# Editing a minibinder against a DUF4143 domain-containing protein

The target was a bacterial DUF4143 domain-containing protein.

Target sequence: MNPKKVYCVDNGVVFVTSPSFTRDEGRRLENMVFAELRRRYSEIFYYNENRKECDFIVVRNSVPQLAIQVCYALTAENRKREVDGLLDALSFFKMGHGLILTYNQHDKFSVGDKTIEALPVSEYFKD

Starting binder sequence: QNYSPYDGYTRAQLADPAFVAEVAAKVREGVRTGRLMSESDFSFLSLDEYLAMRPSRLETPEDRAAFLEKIRARGDPEAARKVEAQLALRFR

Predicted structure:
Amino acid sequence: MNPKKVYCVDNGVVFVTSPSFTRDEGRRLENMVFAELRRRYSEIFYYNENRKECDFIVVRNSVPQLAIQVCYALTAENRKREVDGLLDALSFFKMGHGLILTYNQHDKFSVGDKTIEALPVSEYFKD
Amino acid sequence: QNYSPYDGYTRAQLADPAFVAEVAAKVREGVRTGRLMSESDFSFLSLDEYLAMRPSRLETPEDRAAFLEKIRARGDPEAARKVEAQLALRFR
Repeated sequence: MNPKKVYCVDNGVVFVTSPSFTRDEGRRLENMVFAELRRRYSEIFYYNENRKECDFIVVRNSVPQLAIQVCYALTAENRKREVDGLLDALSFFKMGHGLILTYNQHDKFSVGDKTIEALPVSEYFKD
Repeated sequence: QNYSPYDGYTRAQLADPAFVAEVAAKVREGVRTGRLMSESDFSFLSLDEYLAMRPSRLETPEDRAAFLEKIRARGDPEAARKVEAQLALRFR
């Protein structure tokens, strides 16, 4: 079980370069996303309501802008949990779109009136 | 202001001042009700400390206690309480 809200803060933005052969890939990916979000945005929150979790809610000028879940790999075993947490956050903020940032997966689907798009972290932050 | 296809709201929604005021109030509500944790409350570790949280480095109670004491030596008791709570969740 990985701690959800522990991040590396090593004098600014840090990308974890630890050995890639450990069980820590999900934590490293989440840390990379957080480090990049901190470079781009002034207000970042973690969302949690009764076990429905969304890793990052990005706020700009006091207005929510993005809801982001980080998931190294969406699998049949974790998909419901990952999507349900994001959906709960989207419902609370009345958002129509949410993001899942992954290691190498693409997907786009709808649940009710919400659209969820999954894409790799490297593709999302390429610009 | 640039909008992307990944933003949570449409341009039409953001052009409506009443809608904007409503969703901005949701941020305040989320903080007040405990649904949101600001990044100021996140636990932050140096790279070495972050890597040391690997299960293989914290397998024994003695190793976990030594790690926590290193964190406490930083002189930030709030950070130490957050790390202690996360270790307790991780190593029940």

All structures and outcomes here were computed, and none was tested by experiment.

## A24→M and G30→P

In the binder's second helix, A24 grazed target S62, V63 and P64, and G30 grazed target F92. Together, these edits hurt predicted binding severely. The variant had no reliable pose. Proline lacks the backbone hydrogen a helix needs and may have distorted this one, though methionine could also have contributed.

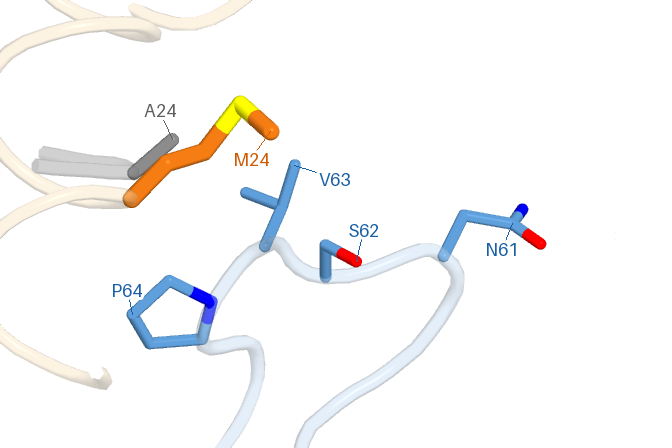
A24→M near target S62, V63 and P64, with the old side chain gray, the new one orange and target residues blue. Each close-up shows one of several predicted models, with close polar atoms joined by dashes; the text counts only contacts that most of the models share.

## S43→Q, Y50→F and P55→Q

Binder loop residue S43 paired its backbone with target K5 and Y7. Y50, in the third helix, lay against target V6, Y7 and C8, while loop residue P55 had no lasting contact. According to the model, the edits likely had little effect on binding. Q43 kept the pairing, which needs no particular side chain, F50 settled against target C8, V13 and F15, and Q55 stayed free.

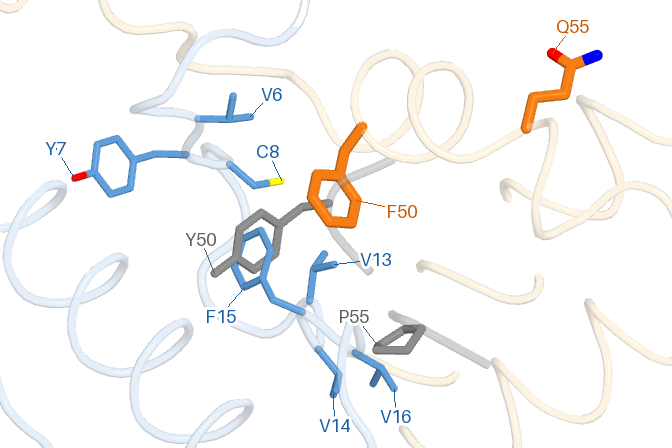
Y50→F and P55→Q, with target V6, Y7, C8, V13 and F15.

## L14→I and M37→N

L14, in the binder's first helix, brushed target V63. M37, in its strand, both rested on target Y46 and paired with its backbone. Predicted binding moved in neither direction. The pose shifted, I14 lost touch, and N37 kept only the backbone pairing, suggesting that this mattered more than methionine's packing.

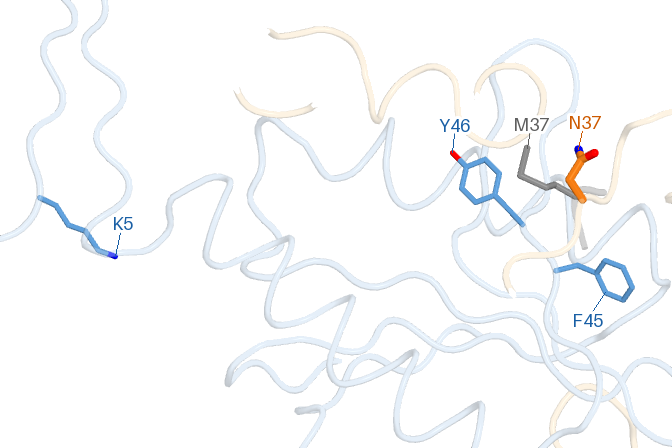
M37→N beside target F45 and Y46.

## E22→T, L36→D and Y50→H

E22, in the binder's second helix, formed a salt bridge with target K94. Strand residue L36 nestled among target F45, Y47 and F93, and Y50 lay on target V6 through C8. With these edits, the binder was predicted to bind far less readily. No dependable pose emerged. Placing aspartate's charge among aromatic rings was a plausible cause, but it was not tested alone.

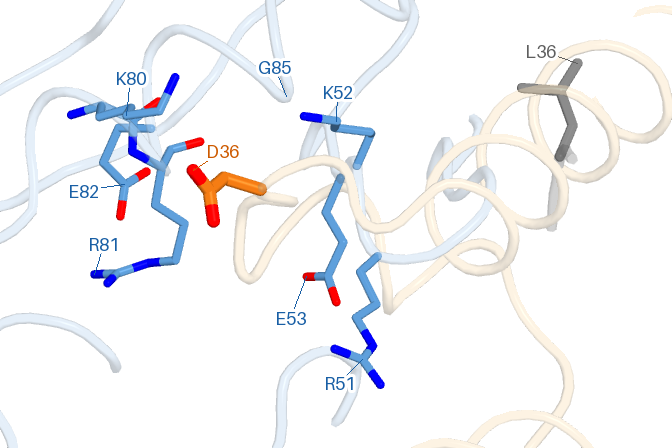
L36→D overlaid on the earlier pose, with target R51, K52, E53 and R81.

## G8→L and L45→V

Both positions lay in binder loops. G8 made backbone hydrogen bonds with target Q65 and G96; L45 did so with target Y7 and V9 and leaned on V6. What the pair produced was much weaker predicted binding, without a trustworthy pose. Glycine permits close approaches and unusual backbone angles, so leucine may not have fitted, although valine's share remained unknown.

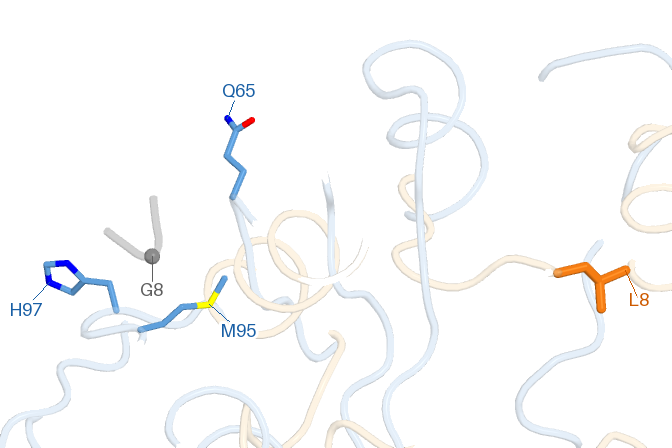
G8→L overlaid on the earlier pose, near target Q65, M95 and H97.

## Y9→A, E29→Y and R35→M

Binder loop residue Y9 covered target P64, K94 and M95 and hydrogen-bonded to the F93 backbone. Helical E29 touched target F92. Loop residue R35 lay along target Y47, E49 and F92, with a salt bridge to E49.

The computed verdict on binding was unfavorable. In a shifted pose, Y29 still touched target F92, but A9 lost its contacts and M35 kept the packing without the salt bridge. Losing the ring, the charge or both probably accounted for the decline.

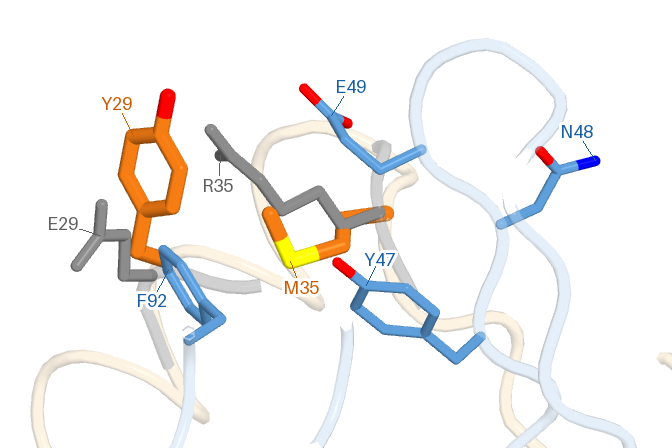
R35→M and E29→Y, with target Y47, N48, E49 and F92.

## E29→P, L45→N and L47→V

Binder E29 rested on target F92, L45 paired with target Y7 and V9, and L47, in the third helix, skimmed target C8. These edits did heavy damage to predicted binding. None of the new residues held a contact, the pose moved, and binder R35 lost its backbone bond to target N48. Another proline in the second helix was one suspect, but L45 had also been replaced in an earlier steep decline.

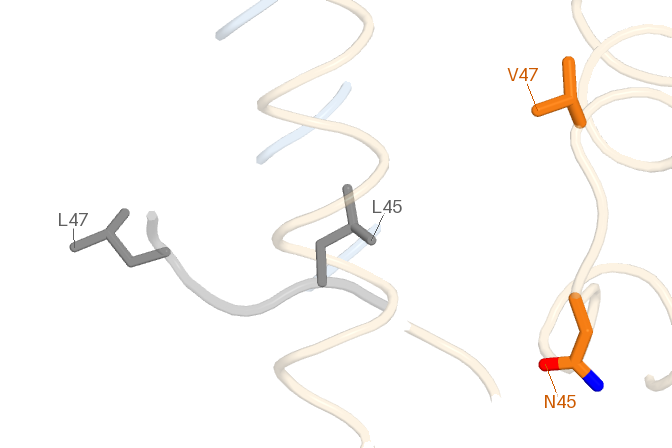
L45→N and L47→V, with the old binder overlaid on the new pose and no target residue near enough to draw.

## S38→A, L51→R and E59→P

Binder strand residue S38 sat against target F45. Neither L51 in the third helix nor loop residue E59 had a persistent contact. The model indicated that these edits likely enhanced binding, and the variant became the working design.

The pose shifted. Binder R51 formed a salt bridge with target E30 and lay against F56, while binder L47 reached target N31 and F34. A38 stayed on target F45, and P59 just brushed the target's own R51. The new charge pair may have helped settle the third helix, though no edit was isolated.

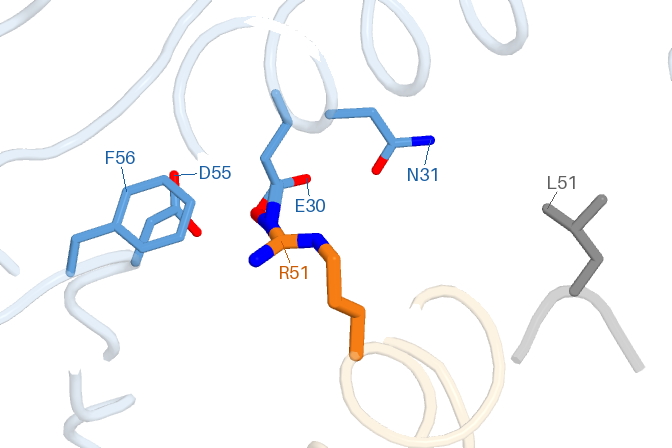
L51→R near target E30, N31, D55 and F56, with the old binder overlaid on the new pose.

## L47→P and R90→Q

Binder L47 now lay on target N31 and F34, and R90, in the fifth helix, rested on target Y46. The direction of predicted binding was upward, and both edits joined the working design.

P47 stayed on target F34, while Q90 only grazed target Y46 and N48. Binder Y50 gained packing on target F34, and binder R57 on target R27. Proline is well tolerated near a helix's start and may have steadied this one, but Q90 could share the credit.

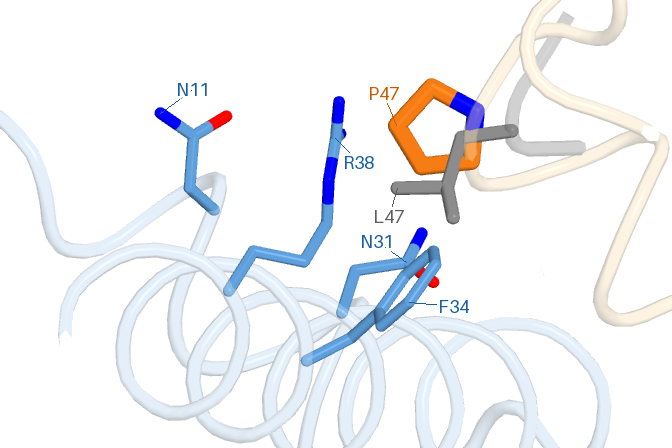
L47→P beside target N31, F34 and R38.

## D7→H, V23→W and Y50→L

Binder loop residue D7 skimmed target Q65, L66 and H97, and V23, in the second helix, touched target P64. Y50 lay on target F34 and hydrogen-bonded to the Y46 backbone. So edited, the binder was expected to bind less readily.

H7 leaned on target L66, W23 spread across target V63, P64, F93 and K94, and L50 kept only the packing on F34. Meanwhile, binder G8 lost its backbone bond to target Q65. Tryptophan or histidine may have displaced that loop, outweighing the added contacts.

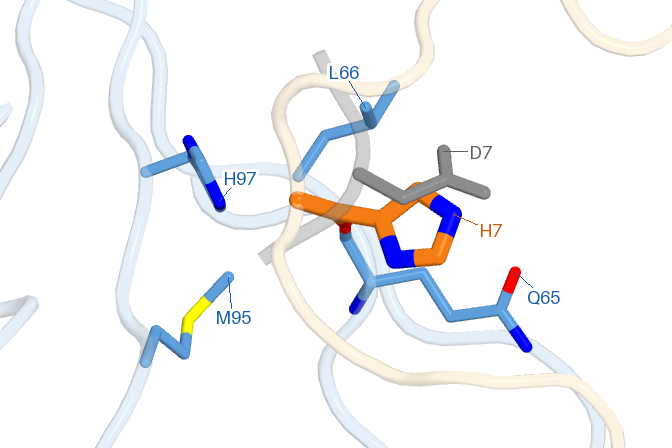
D7→H near target Q65, L66, M95 and H97.

## Y6→S and Y50→F

Binder loop residue Y6 lay across target L99, E117, L119 and Y124, while Y50 engaged target F34 and the Y46 backbone. The result was weaker modelled binding. S6 traded the broad packing for a hydrogen bond to target Y124, and F50, lacking a hydroxyl, simply rested on target Y46. Either loss might have mattered, but the contacts did not establish a cause.

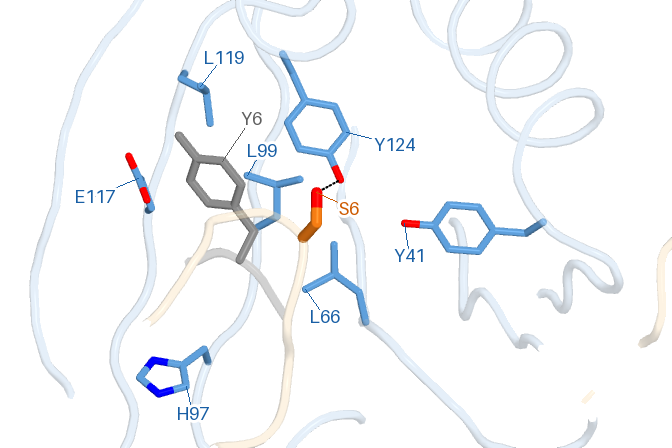
Y6→S with target L99, E117, L119 and Y124.

## Y6→I, V23→I and R57→G

Binder Y6 covered the patch around target L119, V23 touched target P64, and loop residue R57 sat against the like-charged target R27. Here the predicted verdict was neutral. I6 and G57 made no lasting contact, while I23 reached target V63, P64, F93 and K94. Either Y6 was dispensable, or extra packing and reduced repulsion offset its loss.

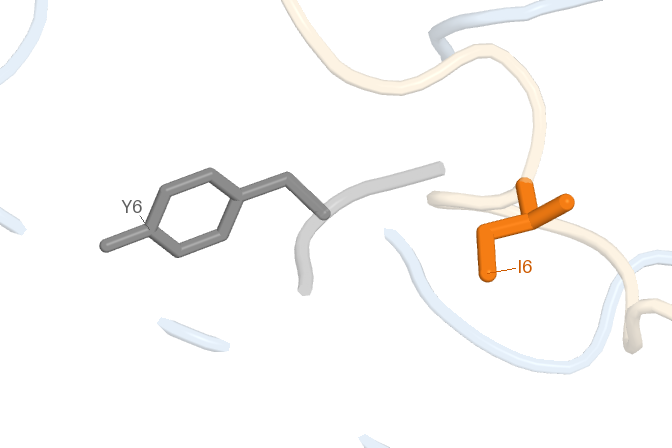
Y6→I, with the old binder overlaid on the new pose and no target residue within drawing range.

## R35→K and M37→I

Binder R35 lay along target Y47 and F92 and formed a salt bridge with E49, while M37 paired with target Y46. These edits left predicted binding essentially unchanged. K35 gave up target Y47 but kept the salt bridge, and I37 preserved methionine's contacts. Retaining the charge and backbone bonds appeared sufficient.

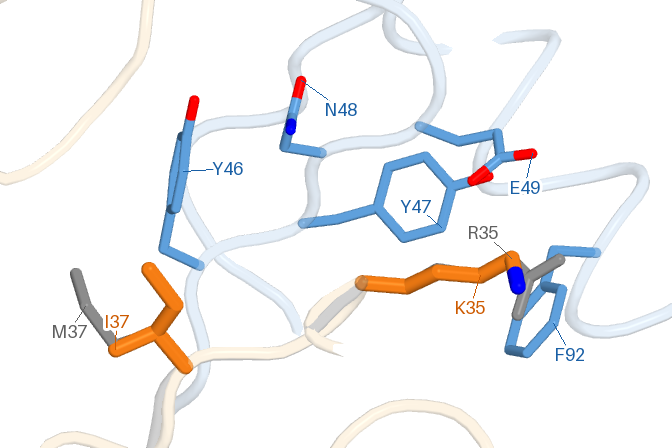
R35→K and M37→I beside target Y46, Y47, N48, E49 and F92.

## Y50→I and R57→K

Binder Y50 packed against target F34 and bonded to the Y46 backbone, and R57 adjoined target R27. By the model's account, binding likely stayed about the same. I50 remained on F34 without the hydrogen bond, and K57 had no stable contact. Tyrosine's hydroxyl therefore seemed inessential, making it a doubtful explanation for the earlier declines with leucine and phenylalanine.

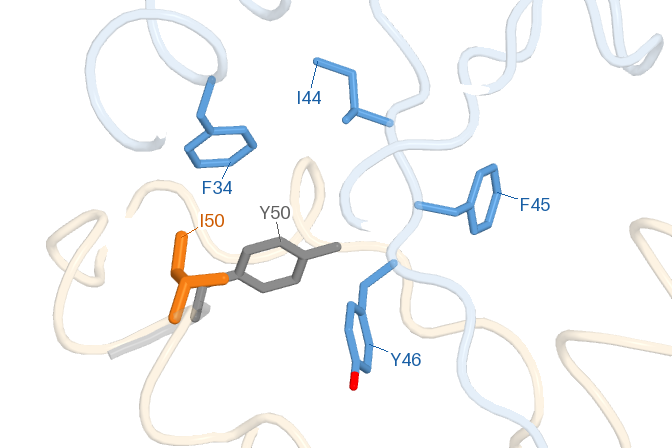
Y50→I near target F34, I44, F45 and Y46.

## R35→W, E39→L and R54→S

These binder loop residues all formed salt bridges: R35 with target E49, E39 with target R38, and R54 with target E30 and D55. Predicted binding went downward.

The salt bridges at these positions disappeared. W35 still lay on target E49 and F92, S54 merely brushed target N48, and L39 packed widely against target F34, I44, F45, Y46 and F56. The extra hydrophobic contact apparently could not replace the charge pairs, though their individual worth was unresolved.

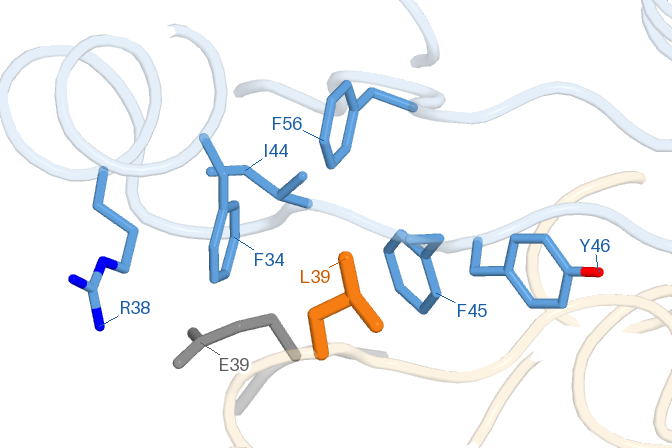
E39→L among target F34, R38, I44, F45, Y46 and F56.

## Q1→L, Y6→E and P55→S

In the binder's loops, Q1 grazed target R60, Y6 covered the patch around target L119, and P55 rested on target N48. The edited binder was predicted to bind much as before.

L1 lost contact and E6 only skimmed the surface, but S55 hydrogen-bonded to target Y46, N48 and E53. Binder D7 and G8 gained backbone bonds to target H97, while binder R51 lost its salt bridge to target E30. Gains and losses may have balanced.

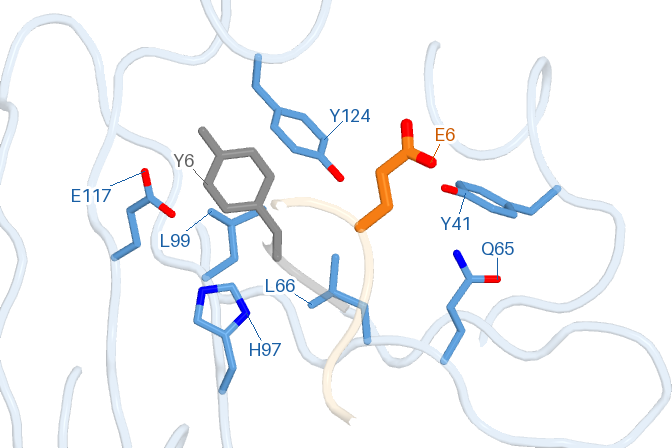
Y6→E near target Y41, Q65, L66 and Y124.

## A24→E, M53→L and Q90→Y

Binder A24 lightly touched target S62 and P64, while loop residue M53 and helical Q90 both grazed target Y46. What these edits produced was practically unaltered predicted binding. E24 lay against target S62 and V63, Y90 rested on target Y46, and L53 lost contact. Position 24 evidently had room for a longer side chain, which pointed toward proline as the trouble in the first variant.

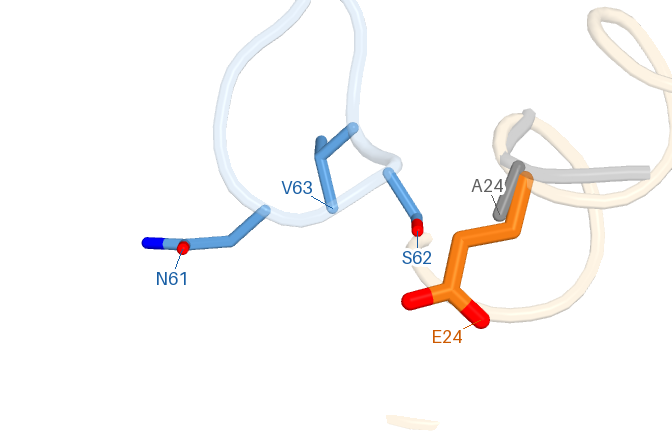
A24→E beside target N61, S62 and V63.

## The resulting design

The best design carried S38→A, L51→R, E59→P, L47→P and R90→Q. Its predicted binding was far better than the starting binder's, with a confidently modelled interface.

Final binder sequence: QNYSPYDGYTRAQLADPAFVAEVAAKVREGVRTGRLMAESDFSFLSPDEYRAMRPSRLPTPEDRAAFLEKIRARGDPEAARKVEAQLALQFR

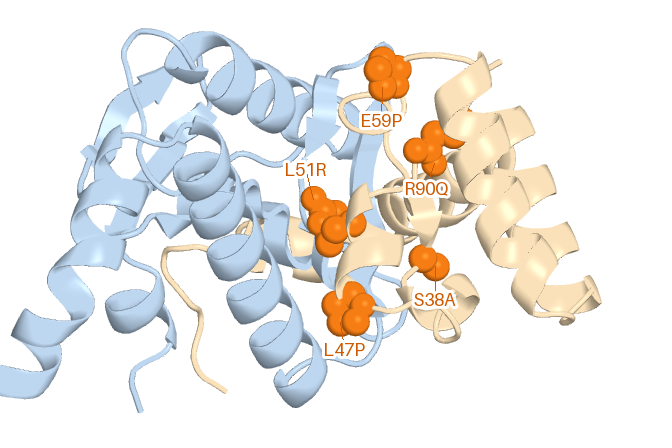
The final complex, with the target pale blue, the binder pale orange and side chains that differ from the start as orange spheres.

## What this target wants from a binder

The predictions favored backbone pairing from binder positions 35, 37 and 39 to target N48, Y46 and I44. The side chain at 37 could vary, while hydrophobic binder L36, V27, V31 and A38 covered target F45. Nearby, the favored design kept glycine at 8 and tyrosine at 9, beside target Q65 and P64.

They also favored complementary charges: arginine or lysine at binder 35 for target E49, arginines at 51 and 54 near target E30 and D55, and glutamates at 22 and 39 for target K94 and R38. No single salt bridge was shown to be essential. Binder P47 and Y50 covered target F34, with isoleucine tolerated at 50. Binder positions 6, 24, 55 and 57 accepted some quite different residues.

Although edits always came in groups, the predictions argued against proline within the second helix, a charge at 36, bulk at 8, alanine at 9, and exchanging salt bridges for hydrophobic packing. More contact alone did not mean better predicted binding.